User: How can a minibinder cover a helical surface where exposed aromatic and aliphatic side chains lie among many acids and a few bases? The target is a DUF4298 domain-containing protein from Moraxella.

Target sequence: MSNPDQQATLDAAQTLYREWLAAKSALQNTREQLEHALAVMEKLQQTYYSPAFNELYDADERGELNTTTQGEYSVMSQDTIYNEFIEKDQELWRLLKLCVQHLEN

Starting binder: SKERRKKIRKIEAAVEAAKQKNVPLAMKALEKIKNAKTKEERKKAINIVVELADLQDEFVDEVQKEMKAGNYGDEIIKIIEEFLKKLEEIRKR

Here is the predicted structure of the unmutated complex.
Amino acid sequence: MSNPDQQATLDAAQTLYREWLAAKSALQNTREQLEHALAVMEKLQQTYYSPAFNELYDADERGELNTTTQGEYSVMSQDTIYNEFIEKDQELWRLLKLCVQHLEN
Amino acid sequence: SKERRKKIRKIEAAVEAAKQKNVPLAMKALEKIKNAKTKEERKKAINIVVELADLQDEFVDEVQKEMKAGNYGDEIIKIIEEFLKKLEEIRKR
Repeated sequence: MSNPDQQATLDAAQTLYREWLAAKSALQNTREQLEHALAVMEKLQQTYYSPAFNELYDADERGELNTTTQGEYSVMSQDTIYNEFIEKDQELWRLLKLCVQHLEN
Repeated sequence: SKERRKKIRKIEAAVEAAKQKNVPLAMKALEKIKNAKTKEERKKAINIVVELADLQDEFVDEVQKEMKAGNYGDEIIKIIEEFLKKLEEIRKR
């Protein structure tokens, strides 16, 4: 004859285990998404520091460029791209902090 | 203007150089976490990484506030100097 309290304990543990498996699957995908985001950021950094991109600021000051966007800030606006370098680094440090805090036994 | 863009680029380069000073300290602390032989050693090394991350977070928040206000001069240089001073204090421990 099973103890009802023991069955409830088992059922709760089984539910938590199932929830963890789902969360773990999502975390594994998140690592791949992070790798993709960092690859895009690397290309953006190469663009930002290129001579060709820097010459665009002069053309923009002369009114020679169409800077219309799809709702986001224009890359010709001061700080638009550079702020994203800062925010990317900030997110990486926040992730590192979260990870190391959970490495304590 | 080109003159203002050159000033901005100089400040951006200084900020980037400062940010990079944090990385070796974090890497050293991460190695200590990996190689720790006691719970006390492990916790001490973890706390160093947390402290470095909090310092980085404060630093870039202050830099972004000044950049948003259009301040690309002594305001940011002072923030950099305080950041580097705090990093050196952590390095010495």

Advisor: It has to shelter the greasy groups while offering partners to the charged ones. The starting binder does this mainly with two helices. All structures and outcomes here come from computed predictions of the interface, not from binding measurements.

User: What does D57E+Q64L do as a first step?

Advisor: On binder helix 2, D57 hydrogen-bonds to target Q90 and pairs with R94, while Q64 rests against target I86. The step is computed to be neutral, so the start remains the running best. E57 keeps the salt bridge but only packs against Q90, and L64 touches target N83 and I86. Added packing may offset the lost hydrogen bond.

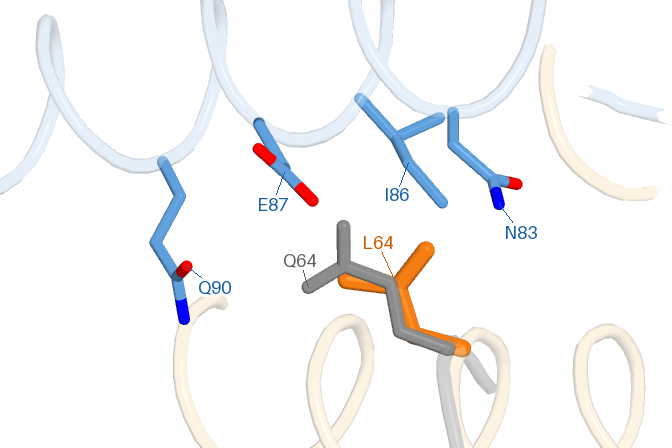
Q64L is shown with the old side chain gray, the new one orange, and target N83, I86, E87 and Q90 blue. The close-ups each come from a single predicted structure, whose polar contacts are dashed; the discussion ignores those that don't recur across predictions.

User: And E12Q+Q56E?

Advisor: E12, on helix 1, hydrogen-bonds to target Y48 and Y82 but lies near the acid D79. Q56, on helix 2, contacts target W93. This pair is computed to be favorable and becomes the running best. Q12 still touches both tyrosines, and E56 stays on W93, though near target D89. Binder I33 and L52 gain contacts with target V100 and W93, respectively. Relief of repulsion from D79 is a plausible cause, but neither edit is tested alone.

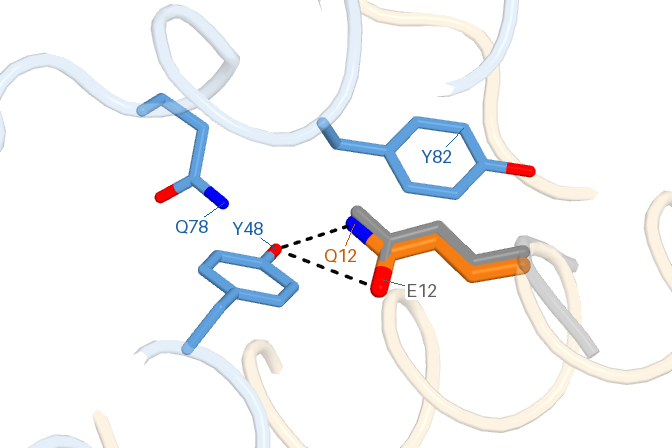
E12Q appears with target Y48, Q78 and Y82.

User: What about D54Y?

Advisor: D54, on helix 2, forms a salt bridge with target K97. Tyrosine is computed to be unfavorable and is dropped. Its ring only grazes K97, probably a poor exchange for a charge pair.

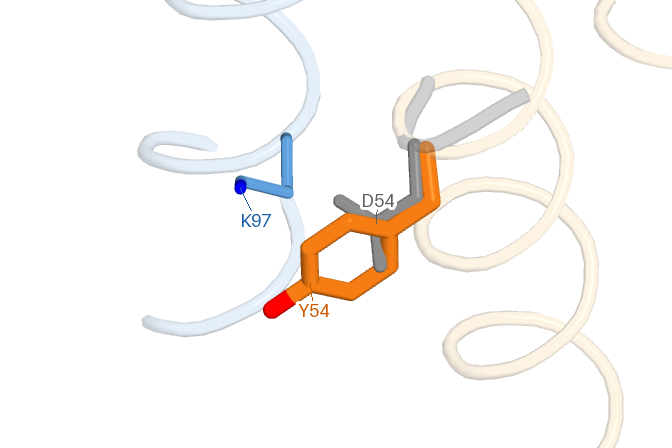
D54Y appears beside target K97.

User: How does Q64D fare?

Advisor: In the running best, Q64 contacts target I86 and hydrogen-bonds to E87. The computed result is unfavorable, so glutamine stays. D64 finds no lasting partner, and binder D57 loses its hydrogen bonds to target Q90. Aspartate is likely too short to pack here, and E87 may repel it.

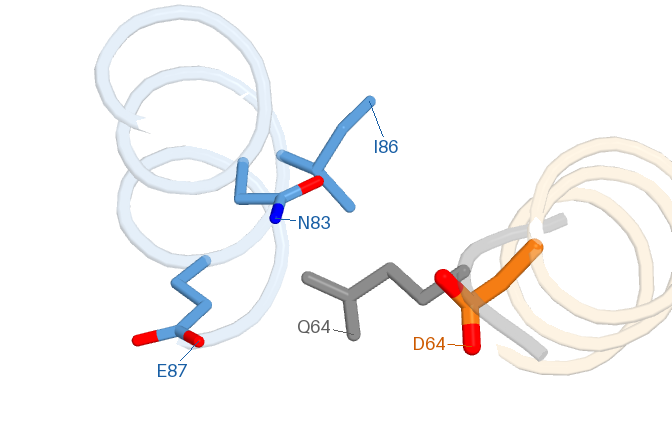
Q64D is drawn with target N83, I86 and E87.

User: What happens with M67Q?

Advisor: M67, on helix 2, lies against target Y82. This edit is computed to be unfavorable and is set aside. Q67 hydrogen-bonds to target N83 instead, which suggests that covering the aromatic ring is worth more than this polar contact.

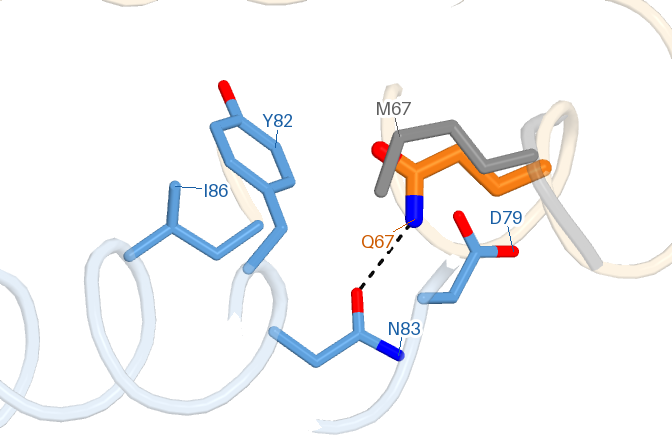
M67Q is shown among target D79, Y82, N83 and I86.

User: And I46T?

Advisor: I46, on helix 2, touches target V100 and E104. The prediction is neutral, and isoleucine remains. Threonine keeps both contacts, perhaps because it has a similar branched shape.

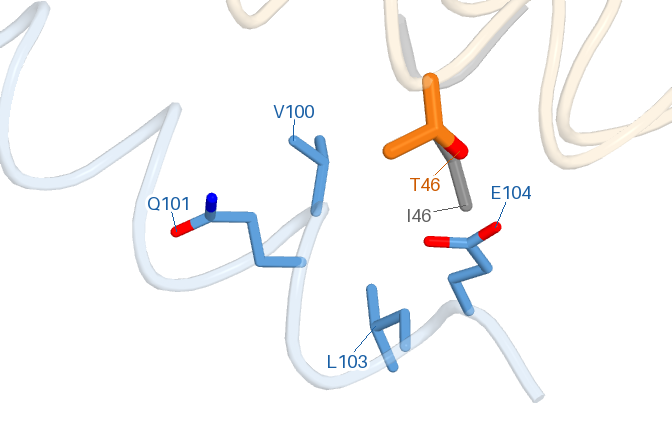
I46T appears with target V100, Q101, L103 and E104.

User: What comes of I8V+R42N?

Advisor: I8, on helix 1, has no stable target contact, while R42, on helix 2, hydrogen-bonds to the backbone of target L103. Together the edits are computed to be neutral, and neither is kept. V8 remains unengaged, and N42 bonds to the backbone of target N105. One backbone partner seems to substitute for another.

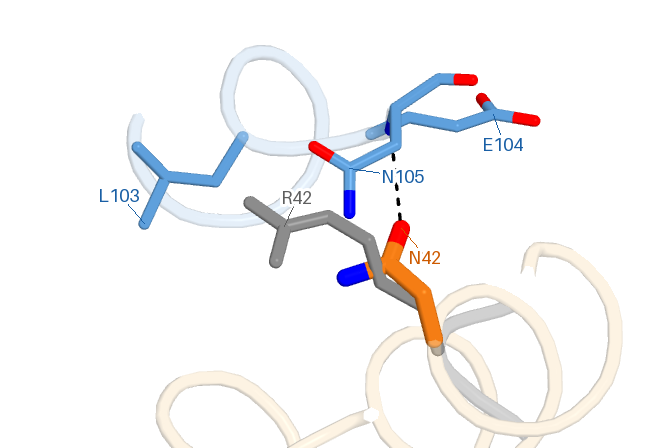
R42N is drawn with target L103, E104 and N105.

User: How about L52I+A53D?

Advisor: Both helix 2 residues contact target W93, and A53 also meets target K97. The pair is computed to be unfavorable and is discarded. Both still touch W93, and D53 forms a salt bridge with K97, but binder D54 loses its own. The bridge may simply have moved, at the cost of putting a charge against the ring, though I52 could also contribute.

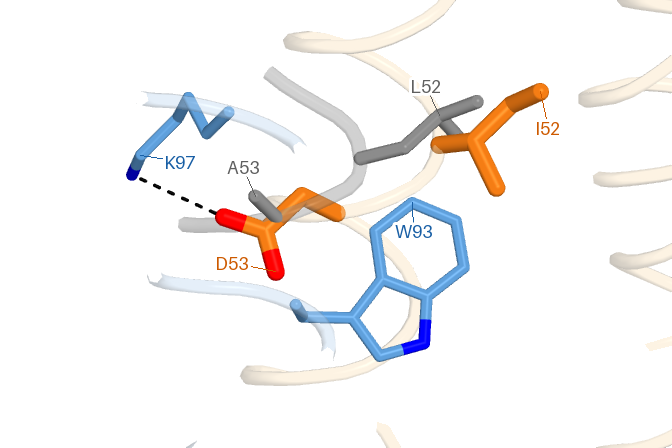
L52I+A53D is shown with target W93 and K97.

User: What does R5Y+R9L do?

Advisor: On helix 1, R5 lies against target Y57 and pairs with D58, while R9 hydrogen-bonds to target Y48 and N54. Replacing them is computed to be unfavorable, so both arginines stay. Y5 retains only the packing, and L9 hardly reaches its neighbors. This patch appears to reward long side chains with polar tips.

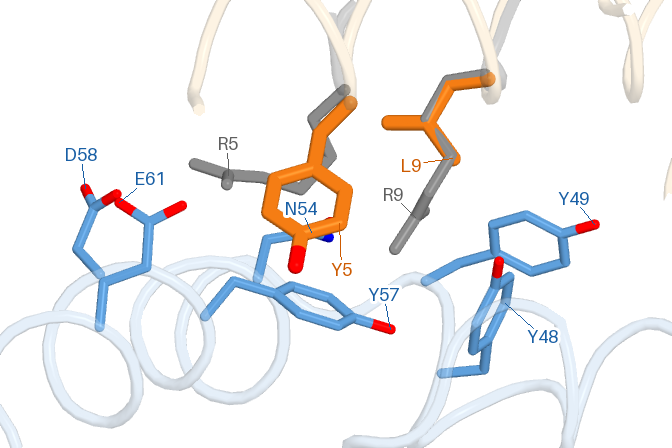
R5Y+R9L appears with target Y48, Y49, N54, Y57, D58 and E61.

User: And I8R?

Advisor: I8 still lacks a regular target partner. Arginine is computed to be neutral and is not adopted. It hydrogen-bonds to Q78 and pairs with D79 in a target loop. The cost of ordering and dehydrating a flexible side chain may cancel those gains.

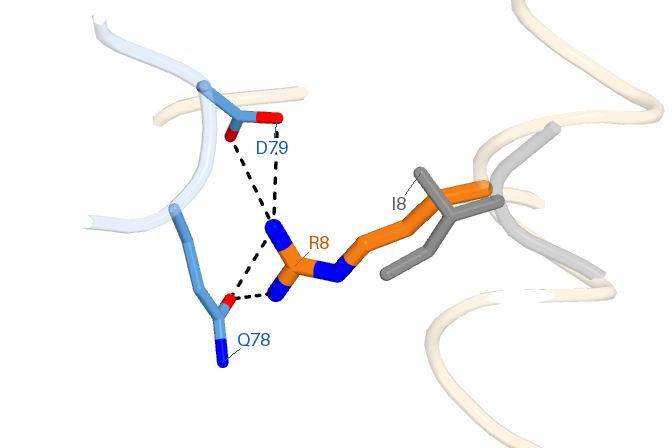
I8R is drawn beside target Q78 and D79.

User: What about R42L?

Advisor: R42 donates a hydrogen bond to the target L103 backbone. The computed effect is neutral, leaving the running best unchanged. L42 merely brushes target L103 and E104, so that bond seems dispensable.

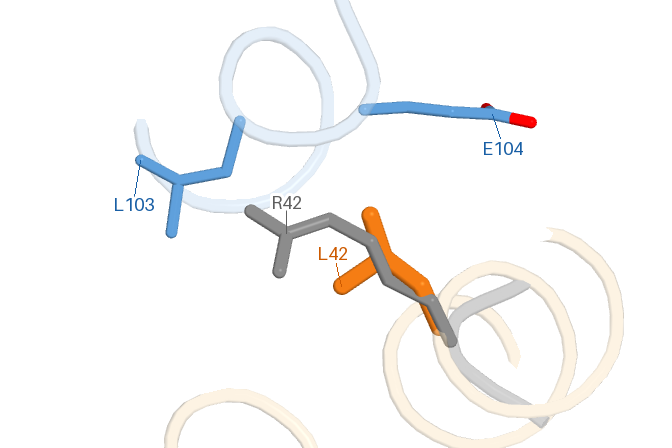
R42L is shown with target L103 and E104.

User: How does N22L+Q64K fare?

Advisor: N22, on helix 1, touches target W93, and Q64 contacts target I86 and E87. The step is computed to be favorable, and both edits enter the running best. L22 lies against W93, while K64 keeps the I86 contact and forms a salt bridge with E87. A nonpolar partner for the ring and a positive partner for the acid could each help, but their shares are unresolved.

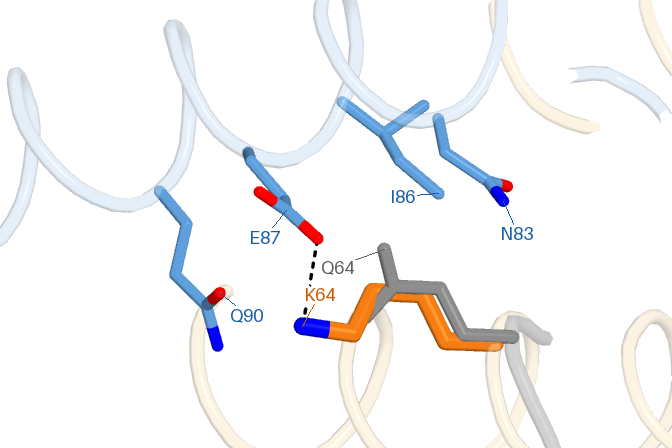
Q64K appears with target N83, I86, E87 and Q90.

User: What happens with R9L+L22R?

Advisor: R9 bonds to target Y48 and N54, and L22 covers target W93. This combination is computed to be strongly unfavorable and is dropped. L9 loses the hydrogen bonds, R22 still touches W93, and binder R5 loses its bridge to target D58. Lost polar contacts and a less greasy cover for W93 may compound each other.

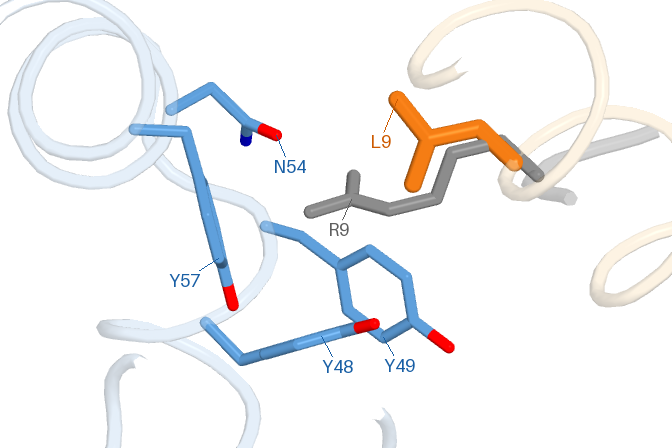
R9L is drawn with target Y48, Y49, N54 and Y57.

User: And A53L?

Advisor: A53 nestles against target W93 and K97. The prediction for leucine is strongly unfavorable, so alanine stays. No reliable bound arrangement emerges, leaving no contacts to interpret. Together with the step containing A53D, this suggests there is little room for a larger side chain.

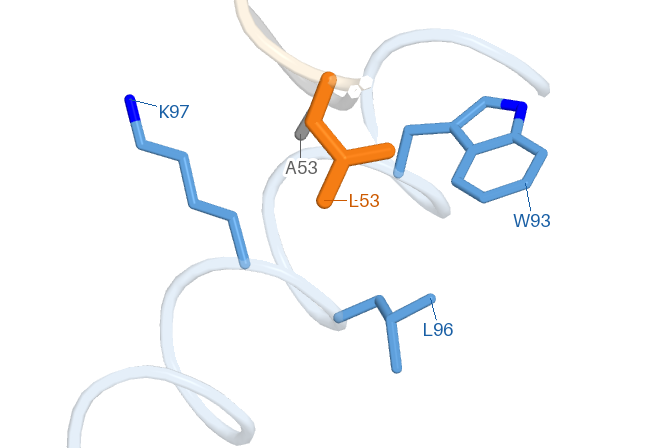
A53L is shown with target W93, L96 and K97.

User: What does K34R do?

Advisor: K34, on helix 1, makes no persistent target contact. The swap is computed to be neutral and is not carried forward. R34 makes none either, as might be expected when the charge is conserved outside the interface.

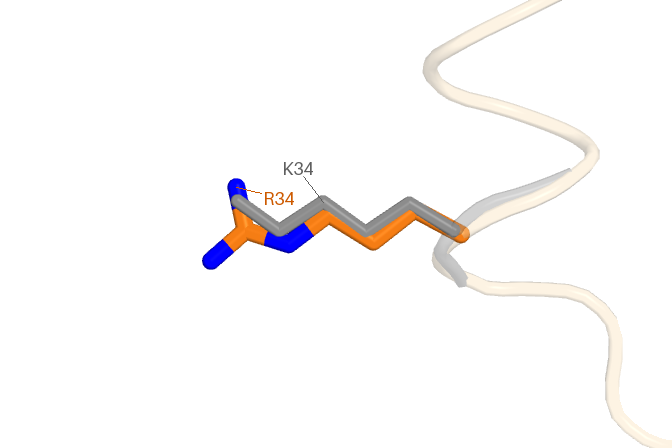
K34R is shown with no target residue near enough to draw.

User: How about Q12A+D54G?

Advisor: Q12 hydrogen-bonds to target Y48 and Y82, and D54 pairs with target K97. The edits are computed to be strongly unfavorable, and neither is retained. A12 keeps only packing against Y82, while G54 loses touch with the target. Removing polar anchors from both helices probably explains this, and glycine may also loosen helix 2.

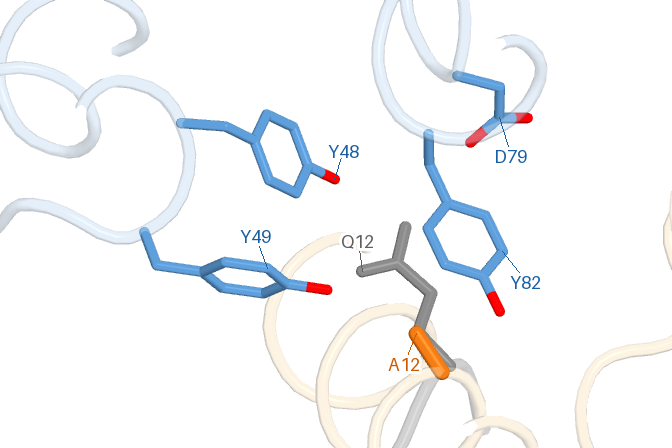
Q12A appears with target Y48, Y49, D79 and Y82.

User: What comes of V50R?

Advisor: V50, on helix 2, fits against target K97 and Q101. Arginine is computed to be unfavorable, so valine remains. R50 only skims both residues, likely giving up compact packing while bringing positive charge near K97.

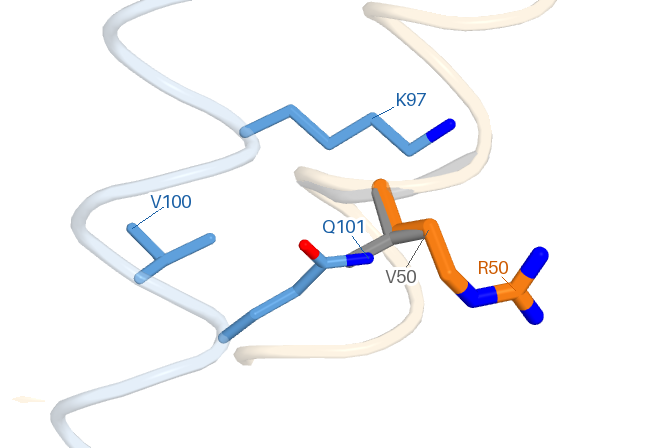
V50R is drawn with target K97, V100 and Q101.

User: And V60G?

Advisor: V60, on helix 2, contacts target I86 and Q90. Glycine is computed to be favorable and joins the running best. G60 scarcely meets either residue, while binder E56 gains packing against target D89 and Q90, and binder D57 loses some contact with Q90. Removing bulk may let the helix settle differently, but the contacts do not clearly explain the gain.

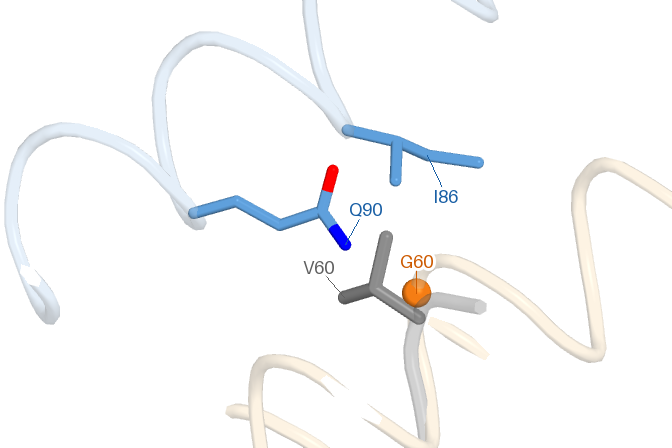
V60G is shown beside target I86 and Q90.

User: Which design is best overall?

Advisor: The one carrying E12Q+N22L+Q56E+V60G+Q64K. It is computed to be strongly favorable relative to the start, with a confidently predicted interface.

Final binder: SKERRKKIRKIQAAVEAAKQKLVPLAMKALEKIKNAKTKEERKKAINIVVELADLEDEFGDEVKKEMKAGNYGDEIIKIIEEFLKKLEEIRKR

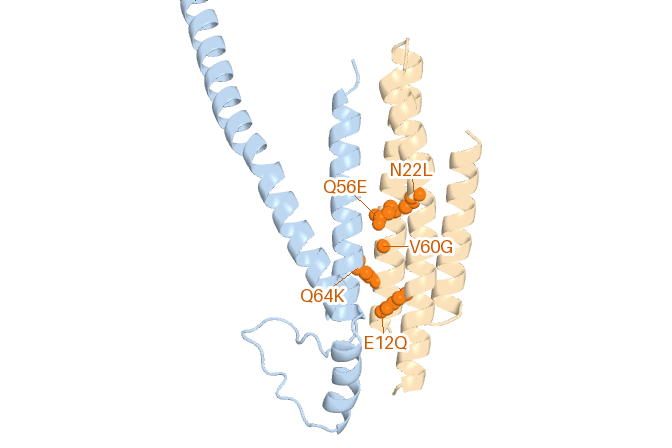
The whole final complex shows the target in pale blue, the binder in pale orange, and side chains that differ from the start as orange spheres.

User: What does this target want from a binder?

Advisor: On binder helix 1, the predictions favor arginines at 5 and 9 for target D58, Y48 and N54, and an uncharged hydrogen-bonding residue at 12 beside target Y48 and Y82. They also favor a design with leucine at 22 and glutamate at 56 against target W93. All of these preferences come from paired edits.

On helix 2, they favor compact nonpolar packing at 50, alanine at 53 against target W93 and K97, an acid at 54 for K97, and glycine at 60. Methionine at 67 suits target Y82, and lysine at 64, also introduced in a pair, complements target E87. Binder positions 8, 34, 42 and 46 tolerate the edits tried without gaining from them.

The predictions argue against bulk at 53, arginine at 50, aspartate at 64 and glutamine at 67, and against stripping away the binder's polar partners for target Y48, D58 and K97.